The target is ribosomal RNA small subunit methyltransferase A from Planctomycetota, possibly just one domain of it: MLNKRFGQNFLIDQNILVSIPEIAGLNENDVVLEIGTGTGGLTRLLAEKARHVFTVEIDKKLFEVSSDILKLYKNITLINTDILKTKHELNRDVLSLIQNWLREYNQTKIKVVSNLPYNISTPVIINLLESDLSIDLMVLMLQKEITERMAATPGTREYGILSLIIQLFSEVKVVKTLPPQVFWPKPEVYSAIVKVVIHKEKYAGKITDYSFFKNIMYAIFTSRRKTLLNSLEQLKLPEISREQIKELIQNMQLDERVRGEVLNLDQLITLSEAMYKLAKEIS

The starting design is a 94-residue minibinder: MSRRELLVEFARRIIEVVEEMLREGEVDPEDAEMVLDIIRQMRRSRDPGVMLPVLIYLLRSIGWEVEVYTLDDVYAVYVSSRGVVRRLRYRYRG

Predicted starting complex, target first:
Amino acid sequence: MLNKRFGQNFLIDQNILVSIPEIAGLNENDVVLEIGTGTGGLTRLLAEKARHVFTVEIDKKLFEVSSDILKLYKNITLINTDILKTKHELNRDVLSLIQNWLREYNQTKIKVVSNLPYNISTPVIINLLESDLSIDLMVLMLQKEITERMAATPGTREYGILSLIIQLFSEVKVVKTLPPQVFWPKPEVYSAIVKVVIHKEKYAGKITDYSFFKNIMYAIFTSRRKTLLNSLEQLKLPEISREQIKELIQNMQLDERVRGEVLNLDQLITLSEAMYKLAKEIS
Amino acid sequence: MSRRELLVEFARRIIEVVEEMLREGEVDPEDAEMVLDIIRQMRRSRDPGVMLPVLIYLLRSIGWEVEVYTLDDVYAVYVSSRGVVRRLRYRYRG
Repeated sequence: MLNKRFGQNFLIDQNILVSIPEIAGLNENDVVLEIGTGTGGLTRLLAEKARHVFTVEIDKKLFEVSSDILKLYKNITLINTDILKTKHELNRDVLSLIQNWLREYNQTKIKVVSNLPYNISTPVIINLLESDLSIDLMVLMLQKEITERMAATPGTREYGILSLIIQLFSEVKVVKTLPPQVFWPKPEVYSAIVKVVIHKEKYAGKITDYSFFKNIMYAIFTSRRKTLLNSLEQLKLPEISREQIKELIQNMQLDERVRGEVLNLDQLITLSEAMYKLAKEIS
Repeated sequence: MSRRELLVEFARRIIEVVEEMLREGEVDPEDAEMVLDIIRQMRRSRDPGVMLPVLIYLLRSIGWEVEVYTLDDVYAVYVSSRGVVRRLRYRYRG
């Protein structure tokens, strides 16, 4: 009842709230982006530690409440808008506002610290990682199931597209499981705090065409029951035969009946680059 | 007193005022249950000030007018439902 009426769950546990700026290692030199201001409970604590807080809230009624409470703080920029322009694109006005502020105050990096609205968490995270914002750390409160998929290892049920994309750009650690009681209204499921340390340099230059890489990953994980060979054949790349795909798999010293879901990120990058090279040589 | 400590004191006072208004007023039983639920959570908390914005949001969502402002060391709240107005004033003791 209450969960459906409000559309979100507010983090209310004092011990958890106080711990979040500490988990993020916030100090007076940090600039923070918070997505989903809510009632401003976390926002206030971020502002007490950080140099500046940008906080975004789509709900006008929540924006009004948080404005009333947060106006005592001089280091908060509160924005009433949707952080997403589409599921594939962040709101450019918000990005510009933040980037202009960073330039003006000689700041280059930000931290994202948020109790993310659960219905938009995946697209927000991916778009942030793919964006021009220079994020060095994210500390996020998410549904436990989502955090398990973010941190999953090869061969597990949770391993999939979200796992690969997040781990391509970052190192993910589940810091704490949160029981429903720390929220109001109480959600139906457990949540977790996840720490996402950005490391874009680790795989820099390793992927020639990111879109091509993602297409390979979608092919593999859409058809988890199929062998890697069959999954890649379903891409119907017009210049690549089944036999060429089979040879690639053999050259990687993989069993011809291997399923792609057991490959780690390094193996998947190697596969994708070999496929890309082959596709470019033929075309 | 810190701003956080002021919010804690204010939260405790507003809980009492809201409970009185619920007992005295005609409030939709479902709305009253929601308000009492958040109040029970606040009473169990060592720092109910964290939940004060949640309470304000809830009260506004059920049609109450709640204004919170500060001037120097004085807090004031206007809480109104169906024309019944309560004013809460709390003086910060420095």

The site on the target has a largely hydrophobic middle, formed by F6, F10, I12 and W184 together with the helix face carrying L62, V65 and I69. Charged and polar residues, including R5, Q14, R44 and D68, lie around it. The binder lays its third helix across this surface, with its second helix beside the target's N-terminus and W184, and its first helix near the target's R44 and L72.

All the structures and effects described here are computed predictions of the interface, and none has been measured. Each design is compared with the baseline, meaning the best sequence up to that point.

The first design changes S to M at position 61, and predicted binding is about the same. The serine, in the binder's third helix, only grazes the target's F6, whereas methionine reaches both F6 and R5. An unfavorable approach between the binder's R4 and the target's R44 also disappears. Neither change registers as a gain, so the starting sequence remains the baseline.

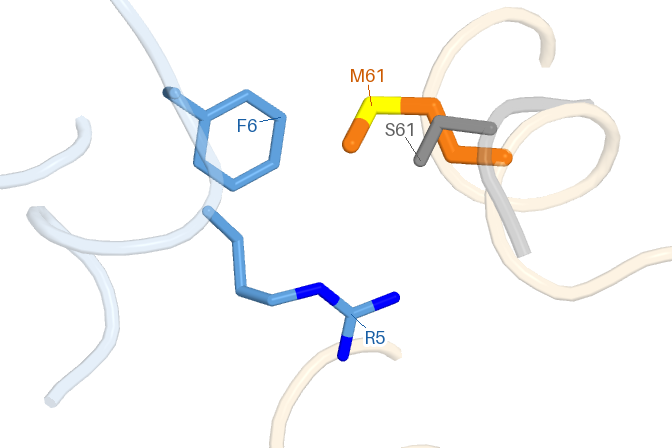
S to M at position 61 beside the target's R5 and F6, with the old side chain in gray, the new one in orange and target residues in blue. Each close-up shows one of several predicted models, with close polar atoms joined by dashes; the text follows the consensus of the predictions, so the two can differ.

With R to K at position 3, predicted binding is again essentially unchanged. This residue in the first helix rests against the target's L72. Lysine keeps that contact and adds the target's Y73, but it offers much the same chemistry as arginine, a flexible chain with a positive tip. It is not carried forward.

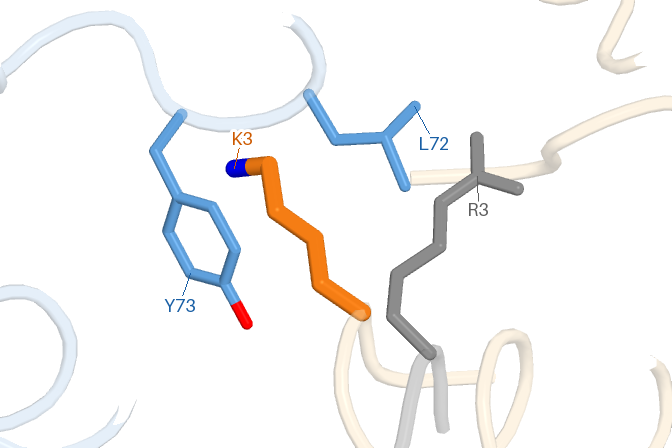
R to K at position 3, with the target's L72 and Y73.

R to F at position 3 also leaves predicted binding where it was. Like lysine, the ring touches the target's L72 and Y73. Since two cationic side chains and an aromatic one all fare alike, this position probably contributes little to the interface. The arginine stays.

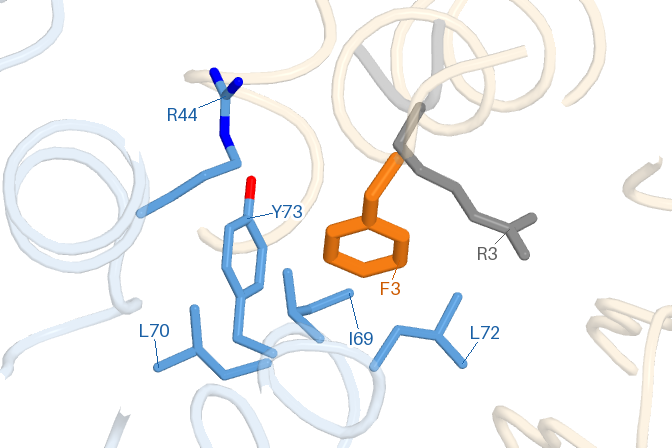
R to F at position 3, among the target's R44, I69, L70, L72 and Y73.

Changing I to F at position 38 makes predicted binding stronger. Both residues sit against the target's W184 from the binder's second helix, but a flat ring plausibly covers the indole better than a branched chain does. The binder's M34 now reaches W184 too. Elsewhere, the binder's R4 loses both its salt bridge to the target's E48 and its repulsive approach to R44, and the binder's V54 leaves the target's T39. F38 joins the baseline.

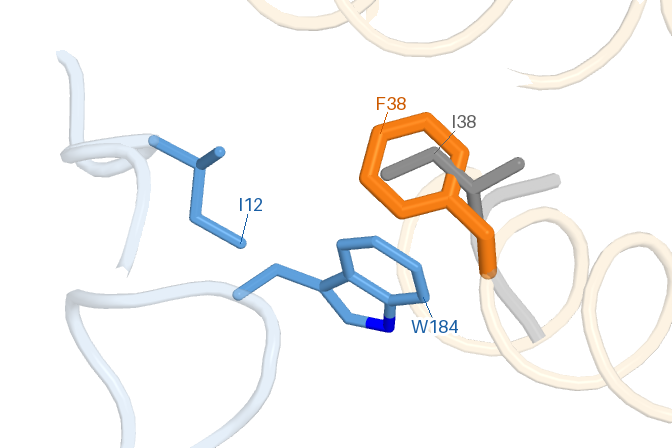
I to F at position 38, next to the target's I12 and W184.

Next is D to E at position 73, which makes no real difference to predicted binding. Neither acid holds a steady contact with the target from this spot in the binder's second strand, so the extra methylene has nothing obvious to act on. The baseline keeps its aspartate.

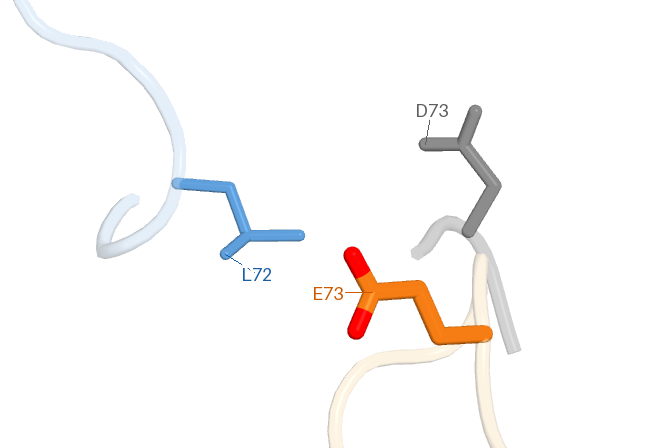
D to E at position 73, shown with the target's L72.

For L to F at position 58, predicted binding is much weaker. The leucine, in the third helix, lies against the target's F6 and W184, and phenylalanine touches the same residues. The binder's M34 loses the target's R5, but its V54 gains contact with T39 and W184, and its D47 gains a backbone hydrogen bond with Q14. These contacts don't explain so large a drop. One possibility is that the space between the target's aromatics suits leucine's shape and accommodates a rigid ring poorly. L58 is retained.

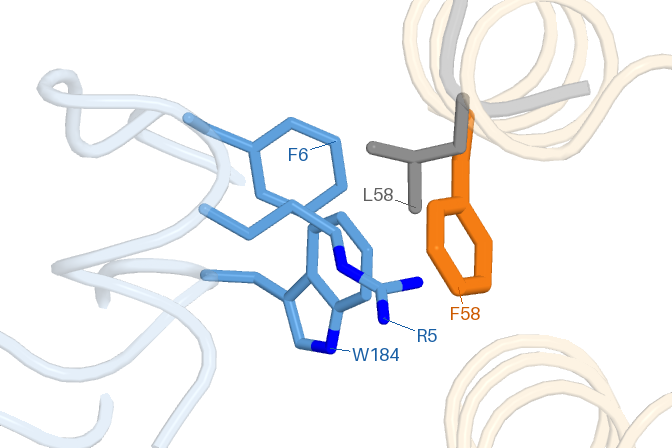
L to F at position 58, with the target's R5, F6 and W184.

V to P at position 50 has no appreciable effect on predicted binding. The valine touches the target's Q14 and L17, while proline keeps only Q14. The binder's D47 also loses Q14, and its V54 regains the target's T39. Proline is probably tolerated because this is the beginning of the third helix, where its missing amide hydrogen costs little. The baseline is unchanged.

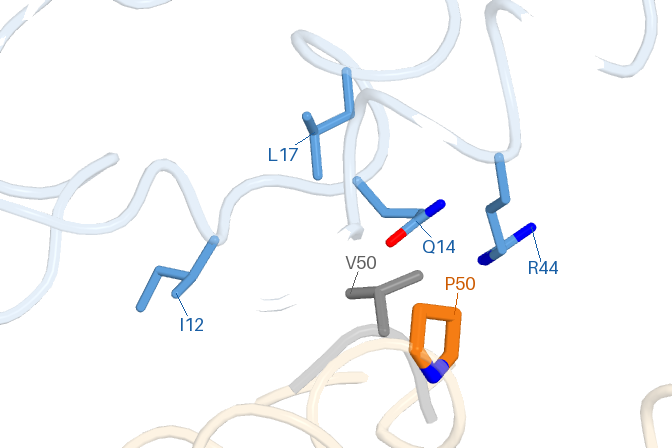
V to P at position 50, near the target's I12, Q14, L17 and R44.

The next design combines S to M at position 61, I to Y at position 62 and T to Y at position 70, and its predicted binding is weaker. M61 again meets the target's R5 and F6, and Y62 leans on R5, which the isoleucine only brushed. Meanwhile the binder's M34 loses R5, and the loop residue at 70 gives up its contact with the target's L72. M61 was neutral in the starting design, which casts some suspicion on the tyrosines, but neither is tested alone. None of the three is kept.

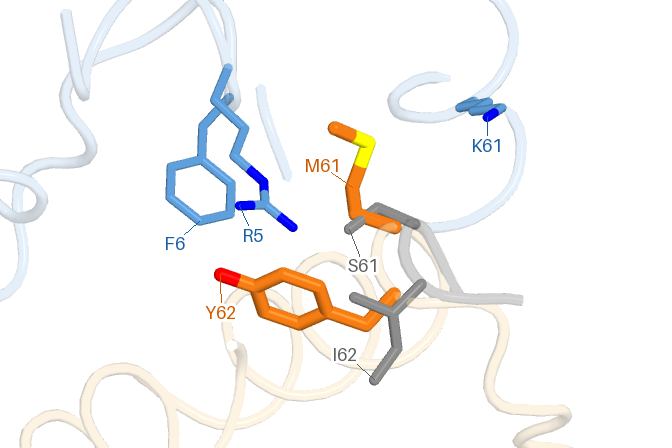
S to M at position 61 and I to Y at position 62, with the target's R5, F6 and K61.

Replacing D with A at position 31 leaves predicted binding roughly level. The aspartate, in the second helix, forms a salt bridge with the target's R5, and alanine makes no lasting contact. Exposed ion pairs compete with water and often add little, which may be why this one is dispensable. With nothing gained, D31 stays.

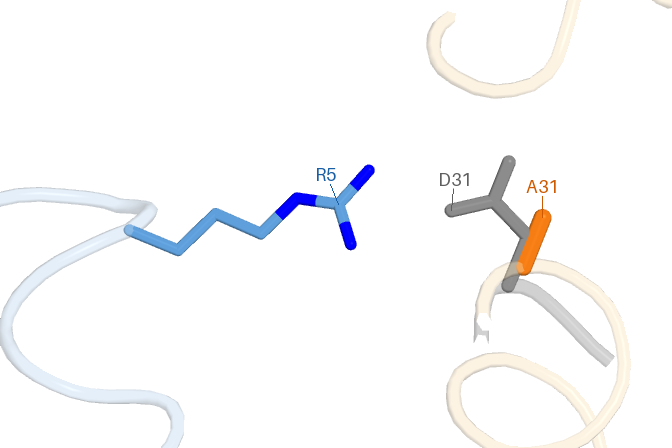
D to A at position 31, opposite the target's R5.

Three loop substitutions come together next: D to H at position 47, Y to P at position 69 and D to W at position 72. Predicted binding is stronger. H47 sits against the target's Q14, as the aspartate did, while P69 and W72 have no steady contact, giving up faint ones with the target's K71 and L72. The binder's V68 now settles against the target's D68 and I69, and its R60 moves off the target's V65. Proline may reshape the loop, or histidine may suit Q14 better, but the credit can't be assigned. All three enter the baseline.

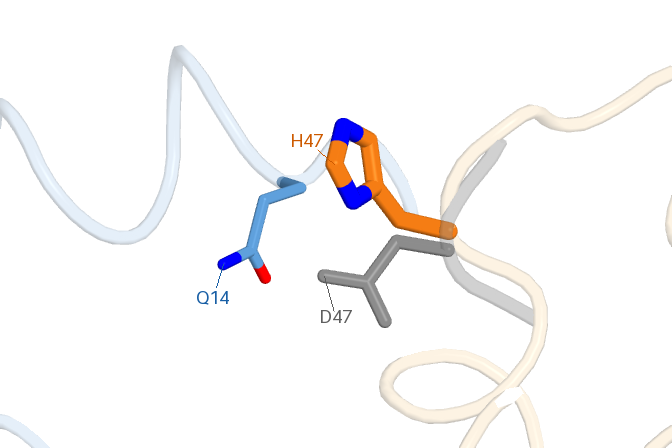
D to H at position 47, beside the target's Q14.

With F to N at position 38, Y to E at position 57 and W to F at position 72, predicted binding is far weaker. The binder no longer has a reliably predicted placement, so only the old contacts can guide us. F38 covers the target's W184, and Y57, in the third helix, spans the target's F6, F10, T39, K61, L62 and V65. Exchanging those rings for smaller polar groups probably strips away much of the hydrophobic contact, though their separate costs are unknown. The design is dropped.

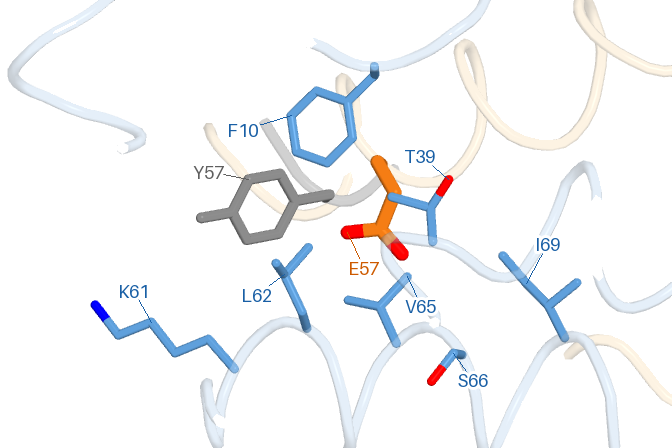
Y to E at position 57, laid onto the earlier design's pose, with the target's F10, T39, K61, L62, V65, S66 and I69.

M to A at position 34, R to Y at position 60 and T to I at position 70 together give weaker predicted binding. In the second helix, methionine reaches the target's L2, R5, F6 and W184, but alanine keeps only L2 and W184. Y60 touches the target's V65 but cannot replace the arginine's salt bridge to D68, and I70 loses a marginal contact with the target's L72. The whole binder shifts, with its W72 meeting the target's D68 as its V68 leaves D68 and I69. Lost packing and lost charge pairing could both matter. The baseline stands.

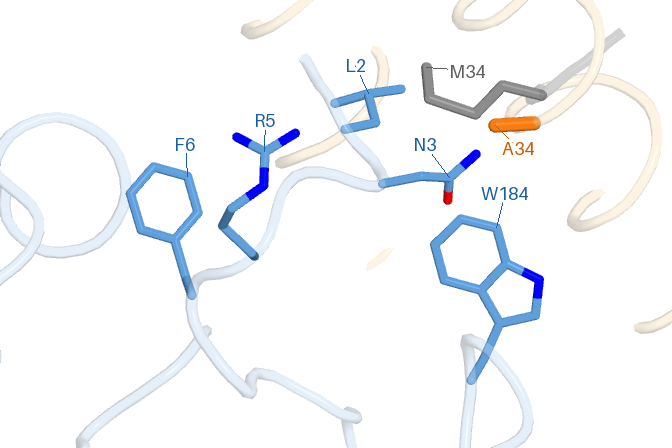
M to A at position 34, with the target's L2, N3, R5, F6 and W184.

Another design makes M to F at position 34, M to V at position 51 and L to R at position 58. Predicted binding is much weaker, and the model cannot place the binder with confidence. In the baseline, M51 touches the target's I12, while M34 and L58 share the target's F6 and W184. Arginine at 58 would push a charge into that nonpolar patch, at a position that already responded badly to phenylalanine. It is a reasonable suspect, although a stiffer residue at 34 or a shorter one at 51 may contribute. None is adopted.

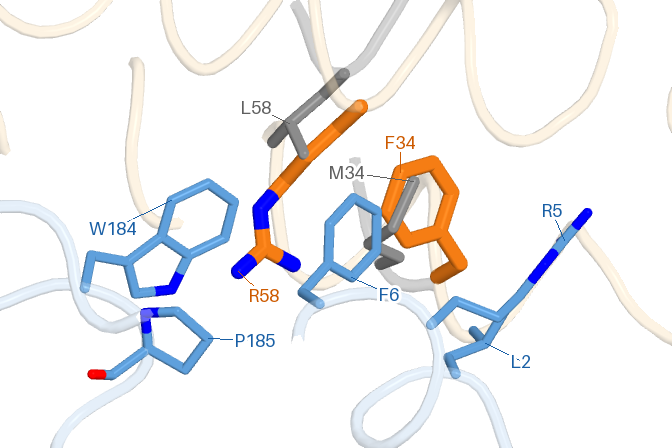
M to F at position 34 and L to R at position 58, with the target's L2, R5, F6, W184 and P185.

For P to T at position 53, Y to R at position 57 and V to L at position 68, predicted binding is also far weaker. Again there is no trustworthy model of the complex. The baseline's P53 rests on the target's T39 and I69, and its V68 on the target's D68 and I69. Both designs that put a charge at 57 lose a well-defined placement, whichever the sign, which suggests that this surface favors a neutral ring. Both include other substitutions, so that remains an inference. The baseline is kept.

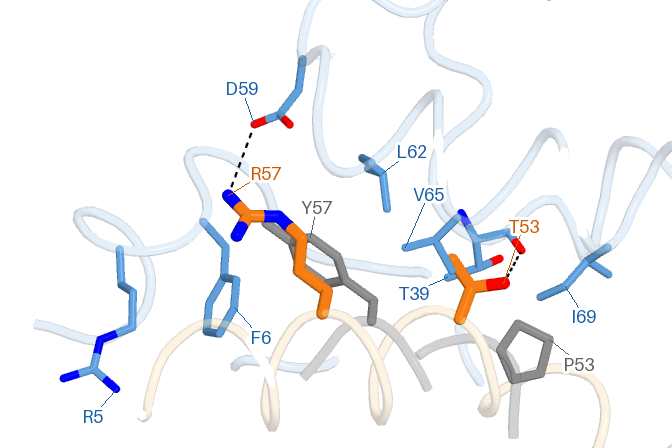
Y to R at position 57 and P to T at position 53, with the target's R5, F6, T39, D59, L62, V65 and I69.

Substituting Q to F at position 41 gives stronger predicted binding. The glutamine, in the second helix, only skims the target's I12 and W184, while phenylalanine makes firm contact with I12, likely extending the hydrophobic interface. The binder's V54 gains the target's W184, its R60 returns to V65, and its L58 trades F6 for L2. The binder's D31 and M34 both lose the target's R5, which fits the earlier sign that the salt bridge there is optional. F41 is carried forward.

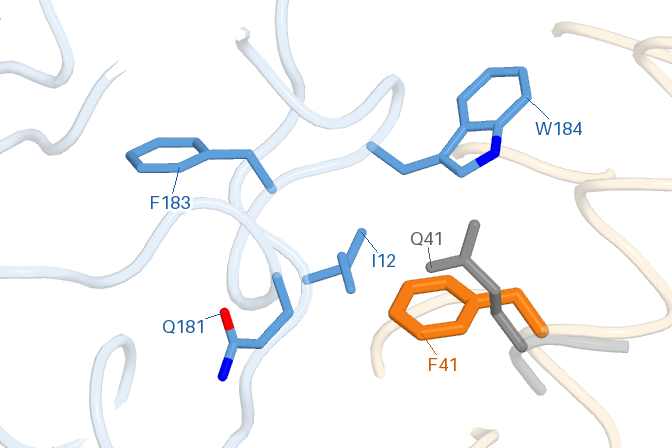
Q to F at position 41, among the target's I12, Q181, F183 and W184.

That design is the best overall, carrying F38, F41, H47, P69 and W72: MSRRELLVEFARRIIEVVEEMLREGEVDPEDAEMVLDFIRFMRRSRHPGVMLPVLIYLLRSIGWEVEVPTLWDVYAVYVSSRGVVRRLRYRYRG

Its predicted binding is much stronger than that of the starting design, and its interface is modelled with confidence. At the edges of this model, the binder's D28 and D31 meet the target's M1, D31 hydrogen-bonds to the backbone of the target's L2, and the binder's L71 lies against the target's R44 and I69.

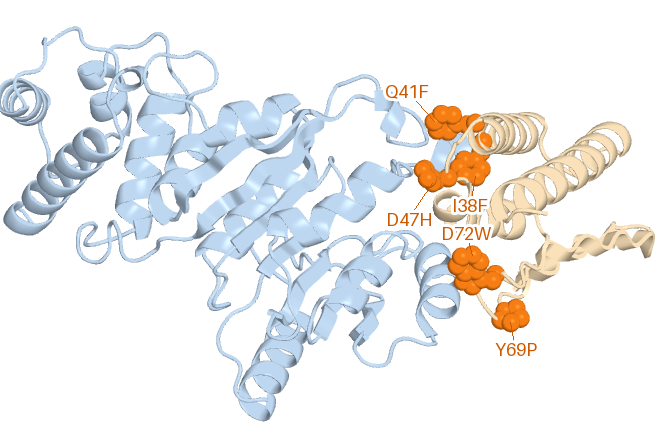
The whole final complex, with the target in pale blue, the binder in pale orange and the side chains that differ from the start as orange spheres.

For this target, the predictions favor a continuous, well-fitted hydrophobic face across the binder's second and third helices. The clearest preferences, each shown by a single substitution, are phenylalanine at 38 against the target's W184, phenylalanine at 41 against its I12, and leucine rather than phenylalanine at 58. With less direct support, they favor keeping the binder's Y57 over the target's F10, L62 and V65, M34 beside its F6 and W184, and R60 paired with its D68. The binder's M51, P53 and V54 complete the nonpolar face, and H47, P69 and W72 are favored as a set.

Binder positions 3, 31, 50, 61 and 73 tolerate the substitutions tried but gain nothing from them. The predictions argue against charged or small polar side chains at 38, 57 and 58, and against adding bulk simply to make more contacts.